Side-chain changes in an antibody Fv directed at ribosomal protein bS20

The surface covered by the antibody was a largely helical patch of the bacterial small ribosomal subunit protein bS20. It took in two helices and the short loop leading into the second, and its many basic side chains were interspersed with tyrosines and aliphatic residues. None of the antibodies described here was made or assayed, and their structures and binding effects alike were predicted.

Target sequence: MPNIQSAKKRMRQNEKRRVHNKSIKSAVKTHVKNFLSLVEKGEAEQAKKELPVVTSQLDKAWQKGLYHKNYVARKKSSLHKKLNNMAAAE

Starting Fv: VH: EVQLVQSGAEVKKPGSSVKVSCKASGGTDDYGAVSWVRQAPGQGLEWMGAIDLDDGITNYAQKFQGRVTITADESTSTAYMELSSLRSEDTAVYYCARELGDRGTLAYWGQGTLVTVSS VL: NFMLTQPHSVSESPGKTVTISCTRSSGSIGSYSVQWYQQRPGSAPTTVIYEDSKRPSGVPDRFSGSIDSSSNSASLTISGLKTEDEADYYCQSLGDDALSFIFGGGTKLTVL

Folding the sequences together gives this model.
């Protein structure tokens, strides 16, 4: 029954991929949340340091096909705008 | 399949405000945006702004900056758009539309809410 | 930001083919994906093309989208025209800031 063994292997690989992809999306959400918390607290220098981490996680998710390029571009622009507005208000 | 149901038509006087609701039902991704788009009688579609449902960040078209406020209530799956200092030129049908994050498109549209601003 | 320019109206007979253009005034049409929306009178818009050329489920394959970098434009082509295709059509892209949605001015399609 070679098809049964191949199906079992494919199921294990699919589950491993699903869990890995979920962790990538969760990391994006975590870094976005951390960045926005820093902006809300007025921690400008720490927000400047966190933003590249967030954009790196967005790029990773894009490379995995988890987000569309337009969504990633909009999110990056939105976060950069938050940082820029923070600096201008000082 | 997602359905977006908006609040009913409104008649407003110049200088007042209007708040339109947009309730979602059905399954959706937890990382999308809700956009508000208006259409004046006989005119085209005009984007007003959006709220990202994942993080609550809002972005507004420059034309509406300072007059529009977009909010969302996760517990009721409802987004809101409030437009202040209404003028007769704000008479339009106001649509909400839901972006699918993995597709980058406004895949689902509400039925529209007619707001009439008359003196 | 830039403008997306569409013809005000086009008309064609049932069974024929029509193409609606969407020309970007500055910057590259290829910077962001182009969407096309259909709006029948009295109705909300619906998506007929996303990501330049993809059709949502339920949209007939006689609807097609394309990008022409040399004219800096997108096109919606509808073959085998039916009277039910009579509607307004809007192209849309992200603006320069990647936040705004820029709509074309709309094209009224009449099927004679």
């Amino acid at each position: 029954m070679p098809n049964i063994q191949s199906a079992k292997k494919r199921m294990r690989q699919n589950e491993k991929r699903r869990v890995h992809n979920k962790s990538i999306k969760s990391a994006v959400k975590t870094h976005v949340k951390n960045f926005l918390s820093l902006v809300e607290k007025g921690e400008a220098e720490q927000a400047k340091k966190e933003l590249p981490v967030v954009t790196s996680q967005l790029d990773k998710a894009w490379q995995k096909g988890l987000y569309h390029k337009n969504y990633v571009a909009r999110k990056k622009s939105s976060l950069h705008k938050k940082l820029n507005n923070m600096a201008a208000a000082e | 399949e997602v359905q977006l149901v908006q609040s009913g038509a409104e008649v407003k006087k110049p200088g007042s405000s209007v708040k339109v609701s947009c309730k979602a039902s059905g399954g959706t991704d937890d990382y999308g945006a809700v956009s508000w788009v208006r259409q004046a009688p006989g005119q085209g579609l005009e984007w007003m702004g959006a709220i990202d449902l994942d993080d609550g960040i809002t972005n507004y078209a420059q034309k509406f900056q300072g007059r529009v406020t977009i909010t969302a209530d996760e517990s009721t799956s409802t987004a809101y758009m409030e437009l202040s200092s209404l003028r007769s030129e704000d008479t339009a049908v106001y649509y909400c539309a839901r972006e699918l994050g993995d597709r980058g498109t406004l895949a689902y549209w509400g039925q529209g809410t007619l707001v009439t601003v008359s003196s | 930001n830039f403008m997306l320019t569409q013809p005000h109206s086009v008309s064609e007979s049932p069974g024929k083919t029509v193409t609606i253009s969407c020309t970007r005034s500055s910057g590259s049409i290829g910077s962001y994906s182009v969407q096309w929306y259909q709006q029948r009178p009295g109705s909300a818009p619906t998506t007929v093309i996303y990501e330049d050329s993809k059709r949502p489920s339920g949209v007939p394959d006689r609807f097609s989208g394309s990008i022409d970098s040399s004219s800096n434009s997108a096109s919606l082509t509808i073959s085998g025209l039916k009277t039910e295709d009579e509607a307004d059509y809007y192209c849309q892209s992200l603006g320069d800031d990647a936040l705004s949605f820029i709509f074309g001015g709309g094209t009224k399609l009449t099927v004679l």

Numbering ran sequentially along each chain rather than by an antibody scheme, and residues given without a chain belong to the target. At the start, heavy-chain D30 formed a salt bridge with K29, heavy-chain D52 and D55 with K75, and heavy-chain E99 with R74. Heavy-chain I57 lay against L36 and K82, while the light chain covered the helix from N70 to S78. Each step was made on, and compared with, the best design up to that point, termed the parent sequence.

Step 1. The changes light-chain L99→I/S100→Y fell in CDR-L3. The leucine had rested on R74, S77 and S78, with a backbone hydrogen bond to R74, whereas the serine had no stable partner on the target. The predicted affinity exceeded that of the parent sequence, and both changes were carried forward. The isoleucine touched only S77, the tyrosine made no lasting contact, and light-chain L94 left R74. These contacts did not explain the gain, and neither change could be credited alone.

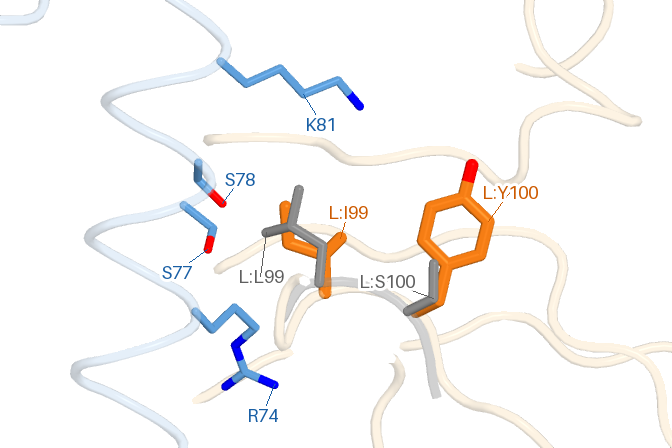
Light-chain L99→I/S100→Y, with old side chains in gray, new ones in orange, and target R74, S77, S78 and K81 in blue. These views use one predicted model apiece and draw its polar contacts as dashes; the text follows the consensus of the predictions, so the two can differ.

Step 2. Light-chain G30→L replaced a CDR-L1 glycine that had grazed K69. The variant was expected to bind about as avidly as the parent sequence, which was retained. The leucine made a backbone hydrogen bond to K69, and elsewhere bonds to H68 and Y71 appeared as one to N70 disappeared. These exchanges may have cancelled out, with the leucine side chain adding little.

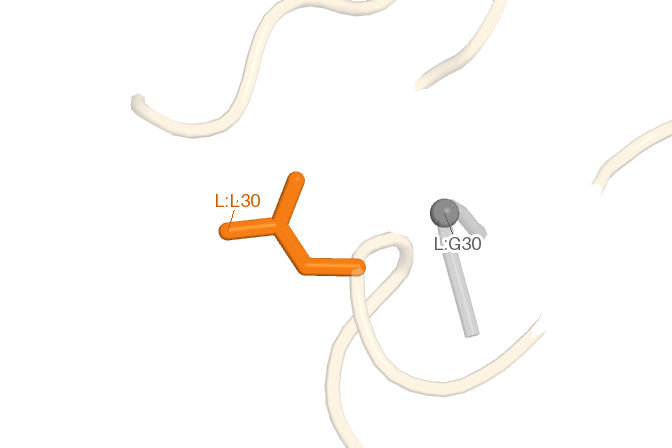
Light-chain G30→L, with no target residue near enough to be drawn.

Step 3. Light-chain F101→H altered a CDR-L3 residue in marginal contact with R74. It yielded a binder predicted to grip the target more firmly, and this became the parent sequence. The histidine had no steady target contact, but heavy-chain D52 gained a salt bridge to R74, heavy-chain I57 reached S78, and heavy-chain N59 hydrogen-bonded to K81. Heavy-chain contacts with V32, N70 and Y71 were lost. The benefit was probably indirect, with the smaller, more polar ring perhaps letting CDR-H2 settle differently against the helix.

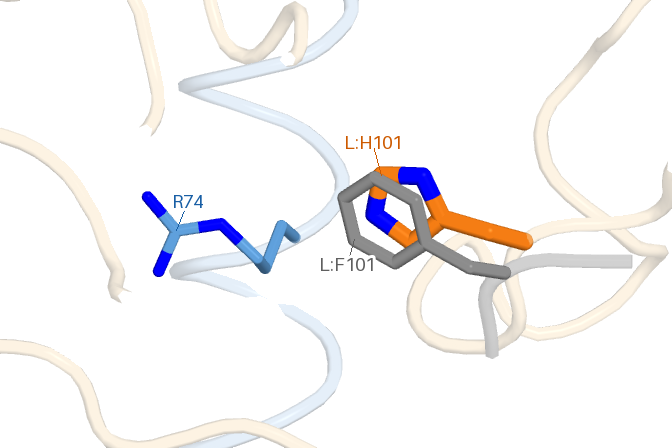
Light-chain F101→H beside target R74.

Step 4. Heavy-chain Y31→R/G104→N replaced a CDR-H1 tyrosine lying against K29 and Y71 and a CDR-H3 glycine that brushed N70 and Y71. Benchmarked against the parent sequence, the variant ranked lower for predicted binding. The asparagine rested on N70, but the arginine found no stable partner, and heavy-chain D52 lost its bridge to R74. A positive charge near K29 was plausibly unfavorable, although the two changes were not separated.

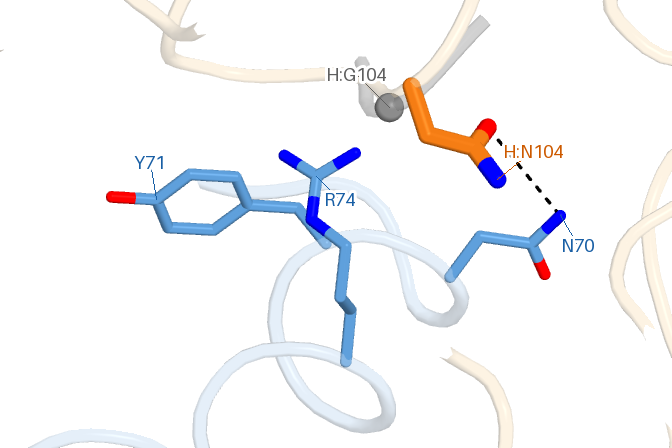
Heavy-chain G104→N with target N70, Y71 and R74.

Step 5. Heavy-chain R103→E/light-chain S33→K removed a CDR-H3 arginine that leaned on H68 and a CDR-L1 serine that made side-chain and backbone hydrogen bonds to N70. The computed affinity trailed that of the parent sequence by a wide margin. The Fv shifted, the glutamate bonded to N70, and the lysine made no lasting contact. CDR-H2 also lost L36 and its bridge to R74. A long, cationic lysine probably could not reproduce the serine's close hydrogen bonding, though the charge reversal may also have contributed.

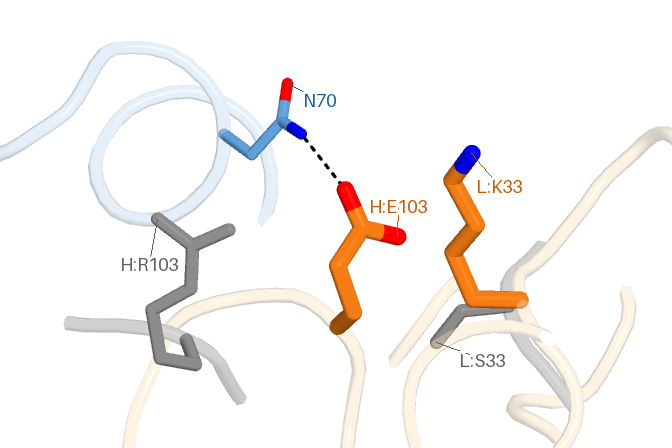
Heavy-chain R103→E/light-chain S33→K near target N70, with the old binder laid onto the new pose.

Step 6. Heavy-chain G104→E/light-chain E51→Y changed the glycine beside N70 and Y71 and a CDR-L2 glutamate that lay against H68. This binder was expected to bind far less avidly than the parent sequence. It could not be placed reliably on the target, so no new contacts could be assigned. Crowding by either larger side chain was one possible cause.

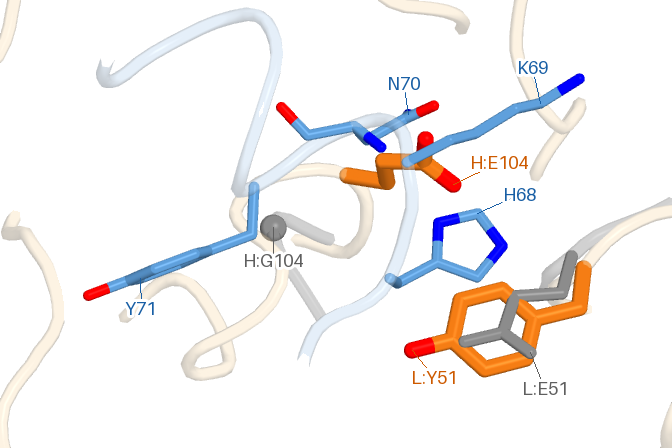
Heavy-chain G104→E/light-chain E51→Y laid onto the parent pose, with target H68, K69, N70 and Y71.

Step 7. Heavy-chain G104→S, made alone, added a small side chain where the glycine had skimmed N70 and Y71. The resulting binder was predicted to grip less firmly than the parent sequence. The serine only grazed N70, Y71 and R74, while contacts elsewhere with L36, K69 and A73 lapsed. Together with the asparagine and glutamate variants, this suggested that the loop needed the small size or backbone freedom of glycine.

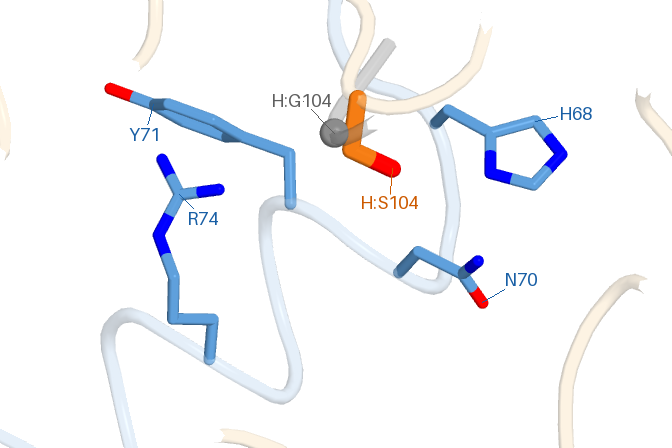
Heavy-chain G104→S with target H68, N70, Y71 and R74.

Step 8. Heavy-chain Y31→E put an acid in place of the ring that had rested on K29 and Y71. Against the parent sequence, the variant ranked about equally for predicted binding and was not adopted. The glutamate formed salt bridges with K25 and K29 and a hydrogen bond to Y67, and heavy-chain D54 paired with K75. Acid appeared to suit these lysines better than arginine had, but the ion pairs may only have repaid the cost of shedding water and losing the ring.

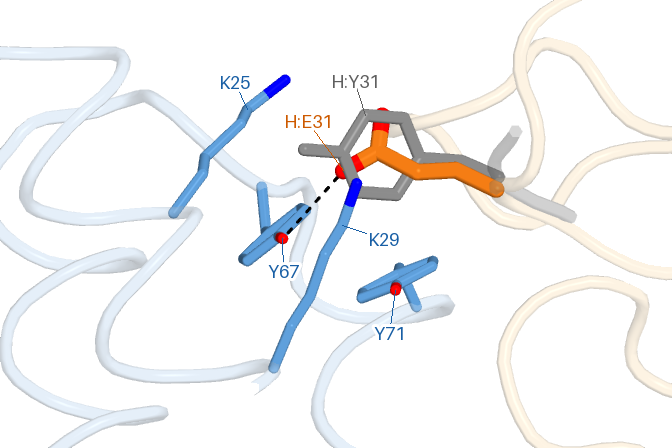
Heavy-chain Y31→E with target K25, K29, Y67 and Y71.

Step 9. Light-chain S33→L/E51→Y replaced the serine bonded to N70 and the glutamate adjoining H68. The predicted affinity fell far below that of the parent sequence, and no dependable binding orientation emerged. Each position had already figured in a large loss, which suggested little tolerance for bulk near H68 and N70, although paired changes could not apportion the effect.

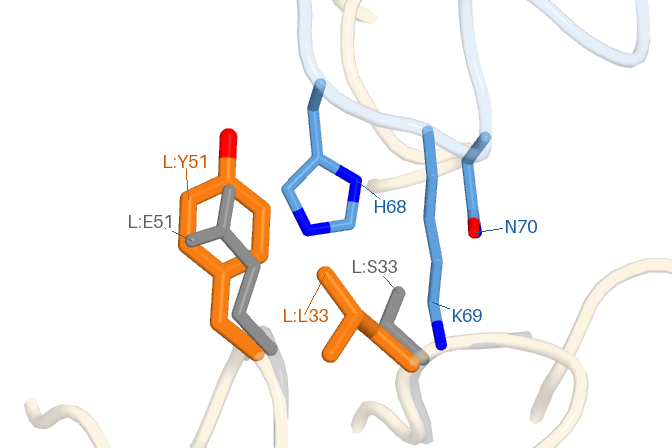
Light-chain S33→L/E51→Y laid onto the parent pose, with target H68, K69 and N70.

Step 10. Light-chain Y32→Q/A98→V altered a CDR-L1 tyrosine covering N70 and A73 and a CDR-L3 alanine that also met A73. The variant was expected to bind less avidly than the parent sequence. The glutamine scarcely reached N70, whereas the valine contacted N70, A73 and R74 and made a backbone hydrogen bond to R74. However, the Fv moved, breaking the salt bridges from heavy-chain D52 to R74 and heavy-chain D102 to K25. Those losses, with that of the ring, probably outweighed the local gains.

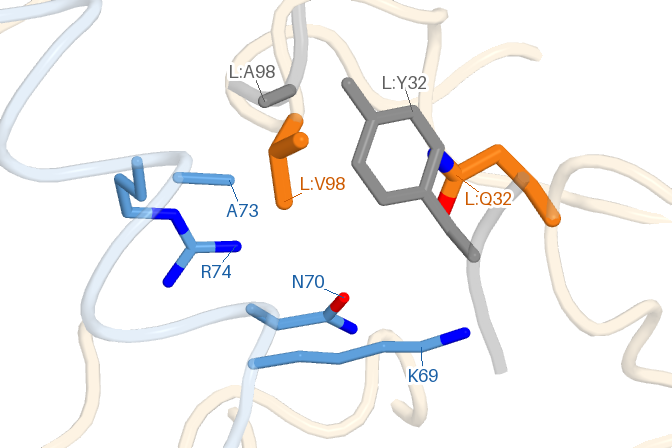
Light-chain Y32→Q/A98→V with target K69, N70, A73 and R74.

Step 11. Heavy-chain A33→W/light-chain S31→W enlarged residues in CDR-H1 and CDR-L1 that had lightly touched R74 and K69, respectively. The changes yielded a binder modelled as gripping less firmly than the parent sequence. The heavy-chain tryptophan lay on Y71, while the light-chain one had no consistent partner. The Fv was displaced, and CDR-H2 gained contacts with V32 and Y71 but lost others with L36, R74 and K82, possibly to make room for the added bulk.

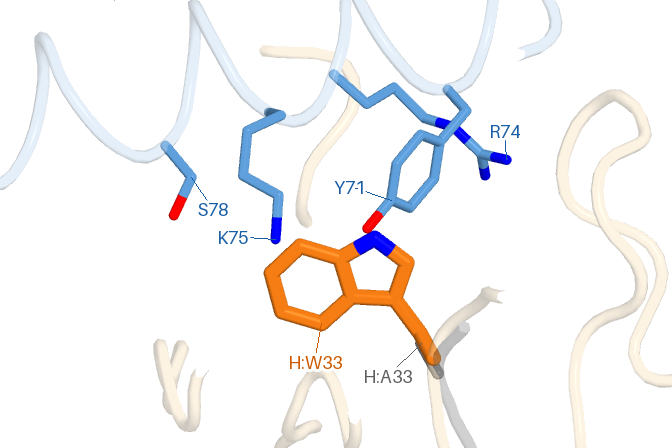
Heavy-chain A33→W with target Y71, R74, K75 and S78.

Step 12. Heavy-chain I57→F/light-chain A98→G changed the CDR-H2 isoleucine seated against L36, S78 and K82 and the alanine on A73. Benchmarked against the parent sequence, the variant ranked far lower for predicted binding. The phenylalanine kept the same partners, but the glycine left A73 and merely brushed R74. In the shifted complex, heavy-chain D52 and D102 lost their bridges to R74 and K25. Either the larger ring or the missing methyl group could have unseated the Fv.

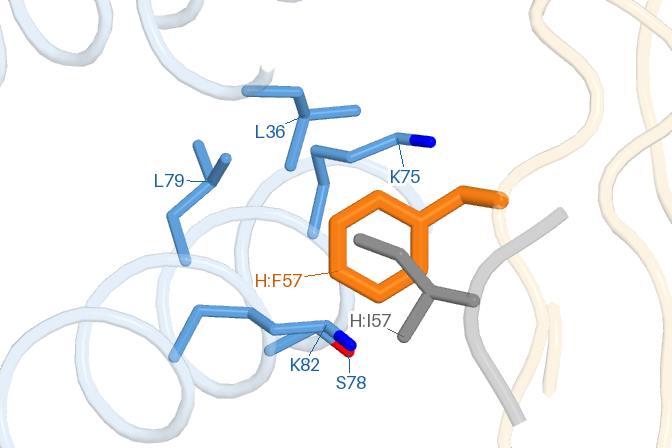
Heavy-chain I57→F with target L36, K75, S78, L79 and K82.

Step 13. Heavy-chain I57→G/light-chain A98→S involved the same two residues, the first on L36, S78 and K82 and the second on A73. The computed affinity lagged far behind that of the parent sequence, and the position of the Fv was left uncertain. Removing the isoleucine's hydrophobic bulk was a plausible cause, but a penalty from the polar serine could not be excluded.

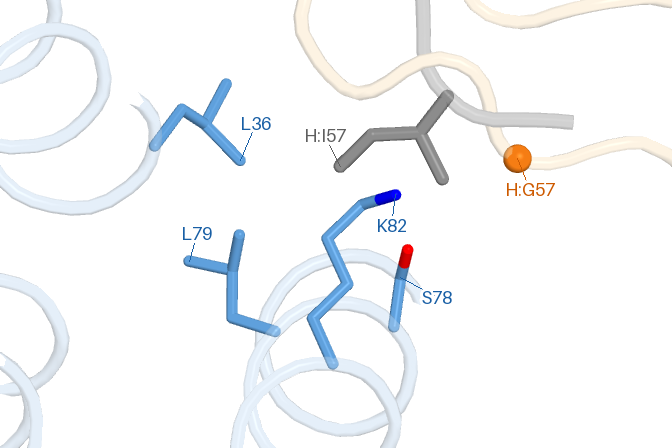
Heavy-chain I57→G with target L36, S78, L79 and K82.

Step 14. Light-chain A98→G/I99→Y replaced neighbors that had rested on A73 and S77, respectively. This binder was expected to bind much less avidly than the parent sequence. The glycine made a backbone hydrogen bond to R74 and the tyrosine bonded to K81, but the Fv moved and CDR-H2 lost contacts with L36, R74 and S78. Compact aliphatic residues may have seated CDR-L3 on the helix better than the new polar contacts did.

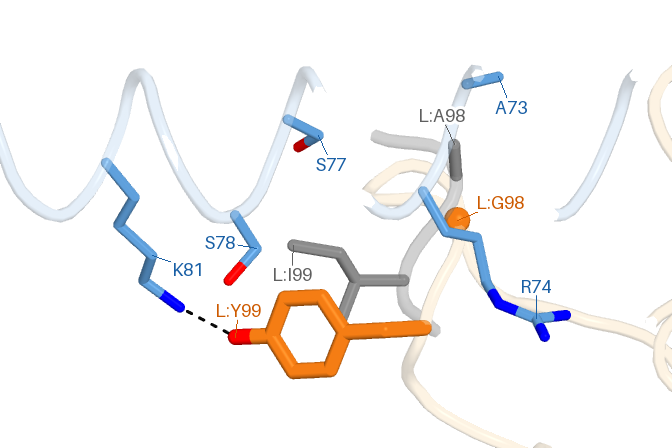
Light-chain A98→G/I99→Y with target A73, R74, S77, S78 and K81.

Step 15. Heavy-chain D54→L/D55→I made two CDR-H2 acids hydrophobic. The first had only skirted Y71 and K75, while the second had touched L36 and formed a salt bridge with K75. The resulting binder was predicted to grip far less firmly than the parent sequence. The leucine lay against Y67 and Y71 and the isoleucine against V32 and K75, but the Fv shifted, losing bridges to R74 and K25 and a hydrogen bond to K81. Nonpolar contact apparently could not replace charge pairing on this basic surface.

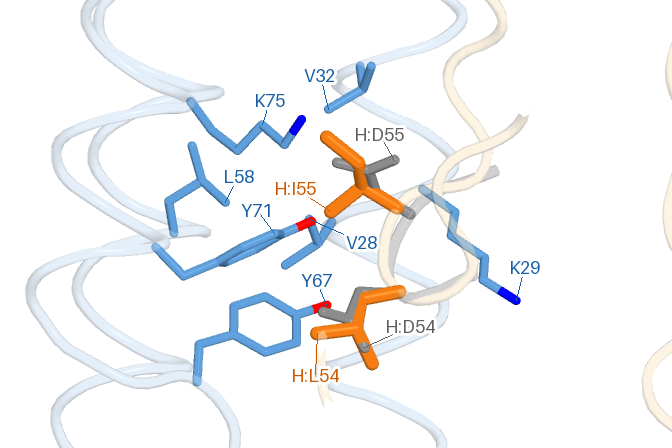
Heavy-chain D54→L/D55→I near target V32, Y67, Y71 and K75, with the old binder laid onto the new pose.

Step 16. Heavy-chain G32→L added a side chain at a CDR-H1 position that had just reached R74. Relative to the parent sequence, the variant ranked lower for predicted binding. The leucine settled on Y71, while heavy-chain D102 exchanged its bridge to K25 and its backbone bond with H68 for packing against H68 and Y71. Light-chain G30 also lost its bond to K69. The leucine probably disturbed the neighboring CDR-H3 loop.

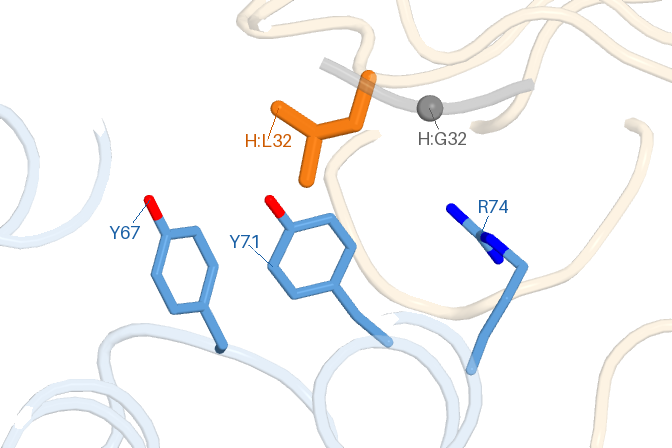
Heavy-chain G32→L with target Y67, Y71 and R74.

Step 17. Light-chain E51→S shortened the residue lying against H68 and removed its charge. The predicted affinity trailed that of the parent sequence. The serine hydrogen-bonded to H68, but heavy-chain D102 lost K25 and Y67, and heavy-chain I57 left S78. Since the variants with tyrosine here had also fared poorly, the glutamate's length or charge may have helped to position the Fv.

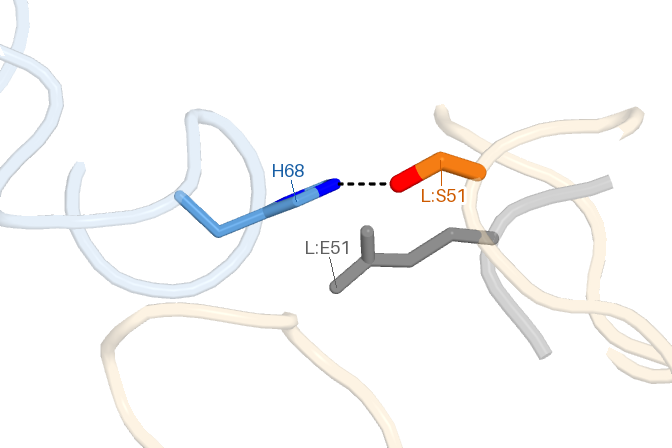
Light-chain E51→S beside target H68.

The best design overall was that of step 3, carrying light-chain L99→I/S100→Y/F101→H. Its predicted binding was far better than that of the starting Fv, and its interface was modelled with moderate confidence.

Final Fv: VH: EVQLVQSGAEVKKPGSSVKVSCKASGGTDDYGAVSWVRQAPGQGLEWMGAIDLDDGITNYAQKFQGRVTITADESTSTAYMELSSLRSEDTAVYYCARELGDRGTLAYWGQGTLVTVSS VL: NFMLTQPHSVSESPGKTVTISCTRSSGSIGSYSVQWYQQRPGSAPTTVIYEDSKRPSGVPDRFSGSIDSSSNSASLTISGLKTEDEADYYCQSLGDDAIYHIFGGGTKLTVL

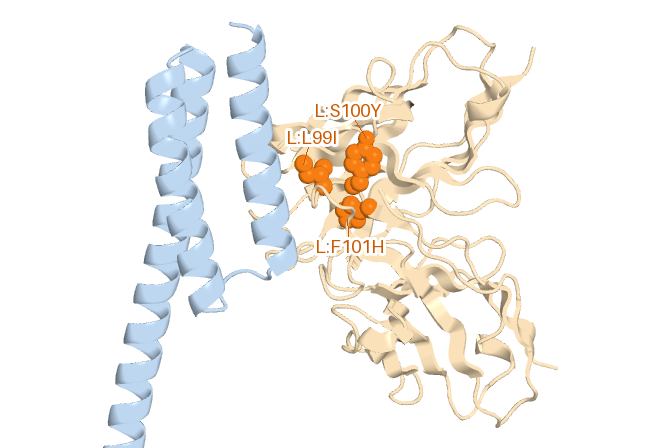
The whole final complex, with the target in pale blue, the binder in pale orange, and side chains that differ from the start as orange spheres.

Taken together, the predictions favored heavy-chain acids facing the target's basic residues: heavy-chain D30 at K29, heavy-chain D52, D55 and E99 around R74 and K75, and heavy-chain D102 at K25. Heavy-chain I57 supplied aliphatic packing against L36, S78 and K82, heavy-chain N59 hydrogen-bonded to S78 and K81, and heavy-chain position 31 accepted tyrosine or glutamate. From H68 to A73, the preferred set was an aromatic light-chain Y32, a small polar light-chain S33, an acidic light-chain E51 and a compact light-chain A98, although much of this evidence came from paired changes. Light-chain I99, Y100 and H101 were also favored, even though only the isoleucine steadily touched the target. The predictions disfavored replacing heavy-chain G32 or G104, and they disfavored combinations that introduced positive charge or tryptophans, or made the CDR-H2 acids hydrophobic. New local contacts did not improve predicted binding when they came at the expense of the salt bridges to R74 or K25.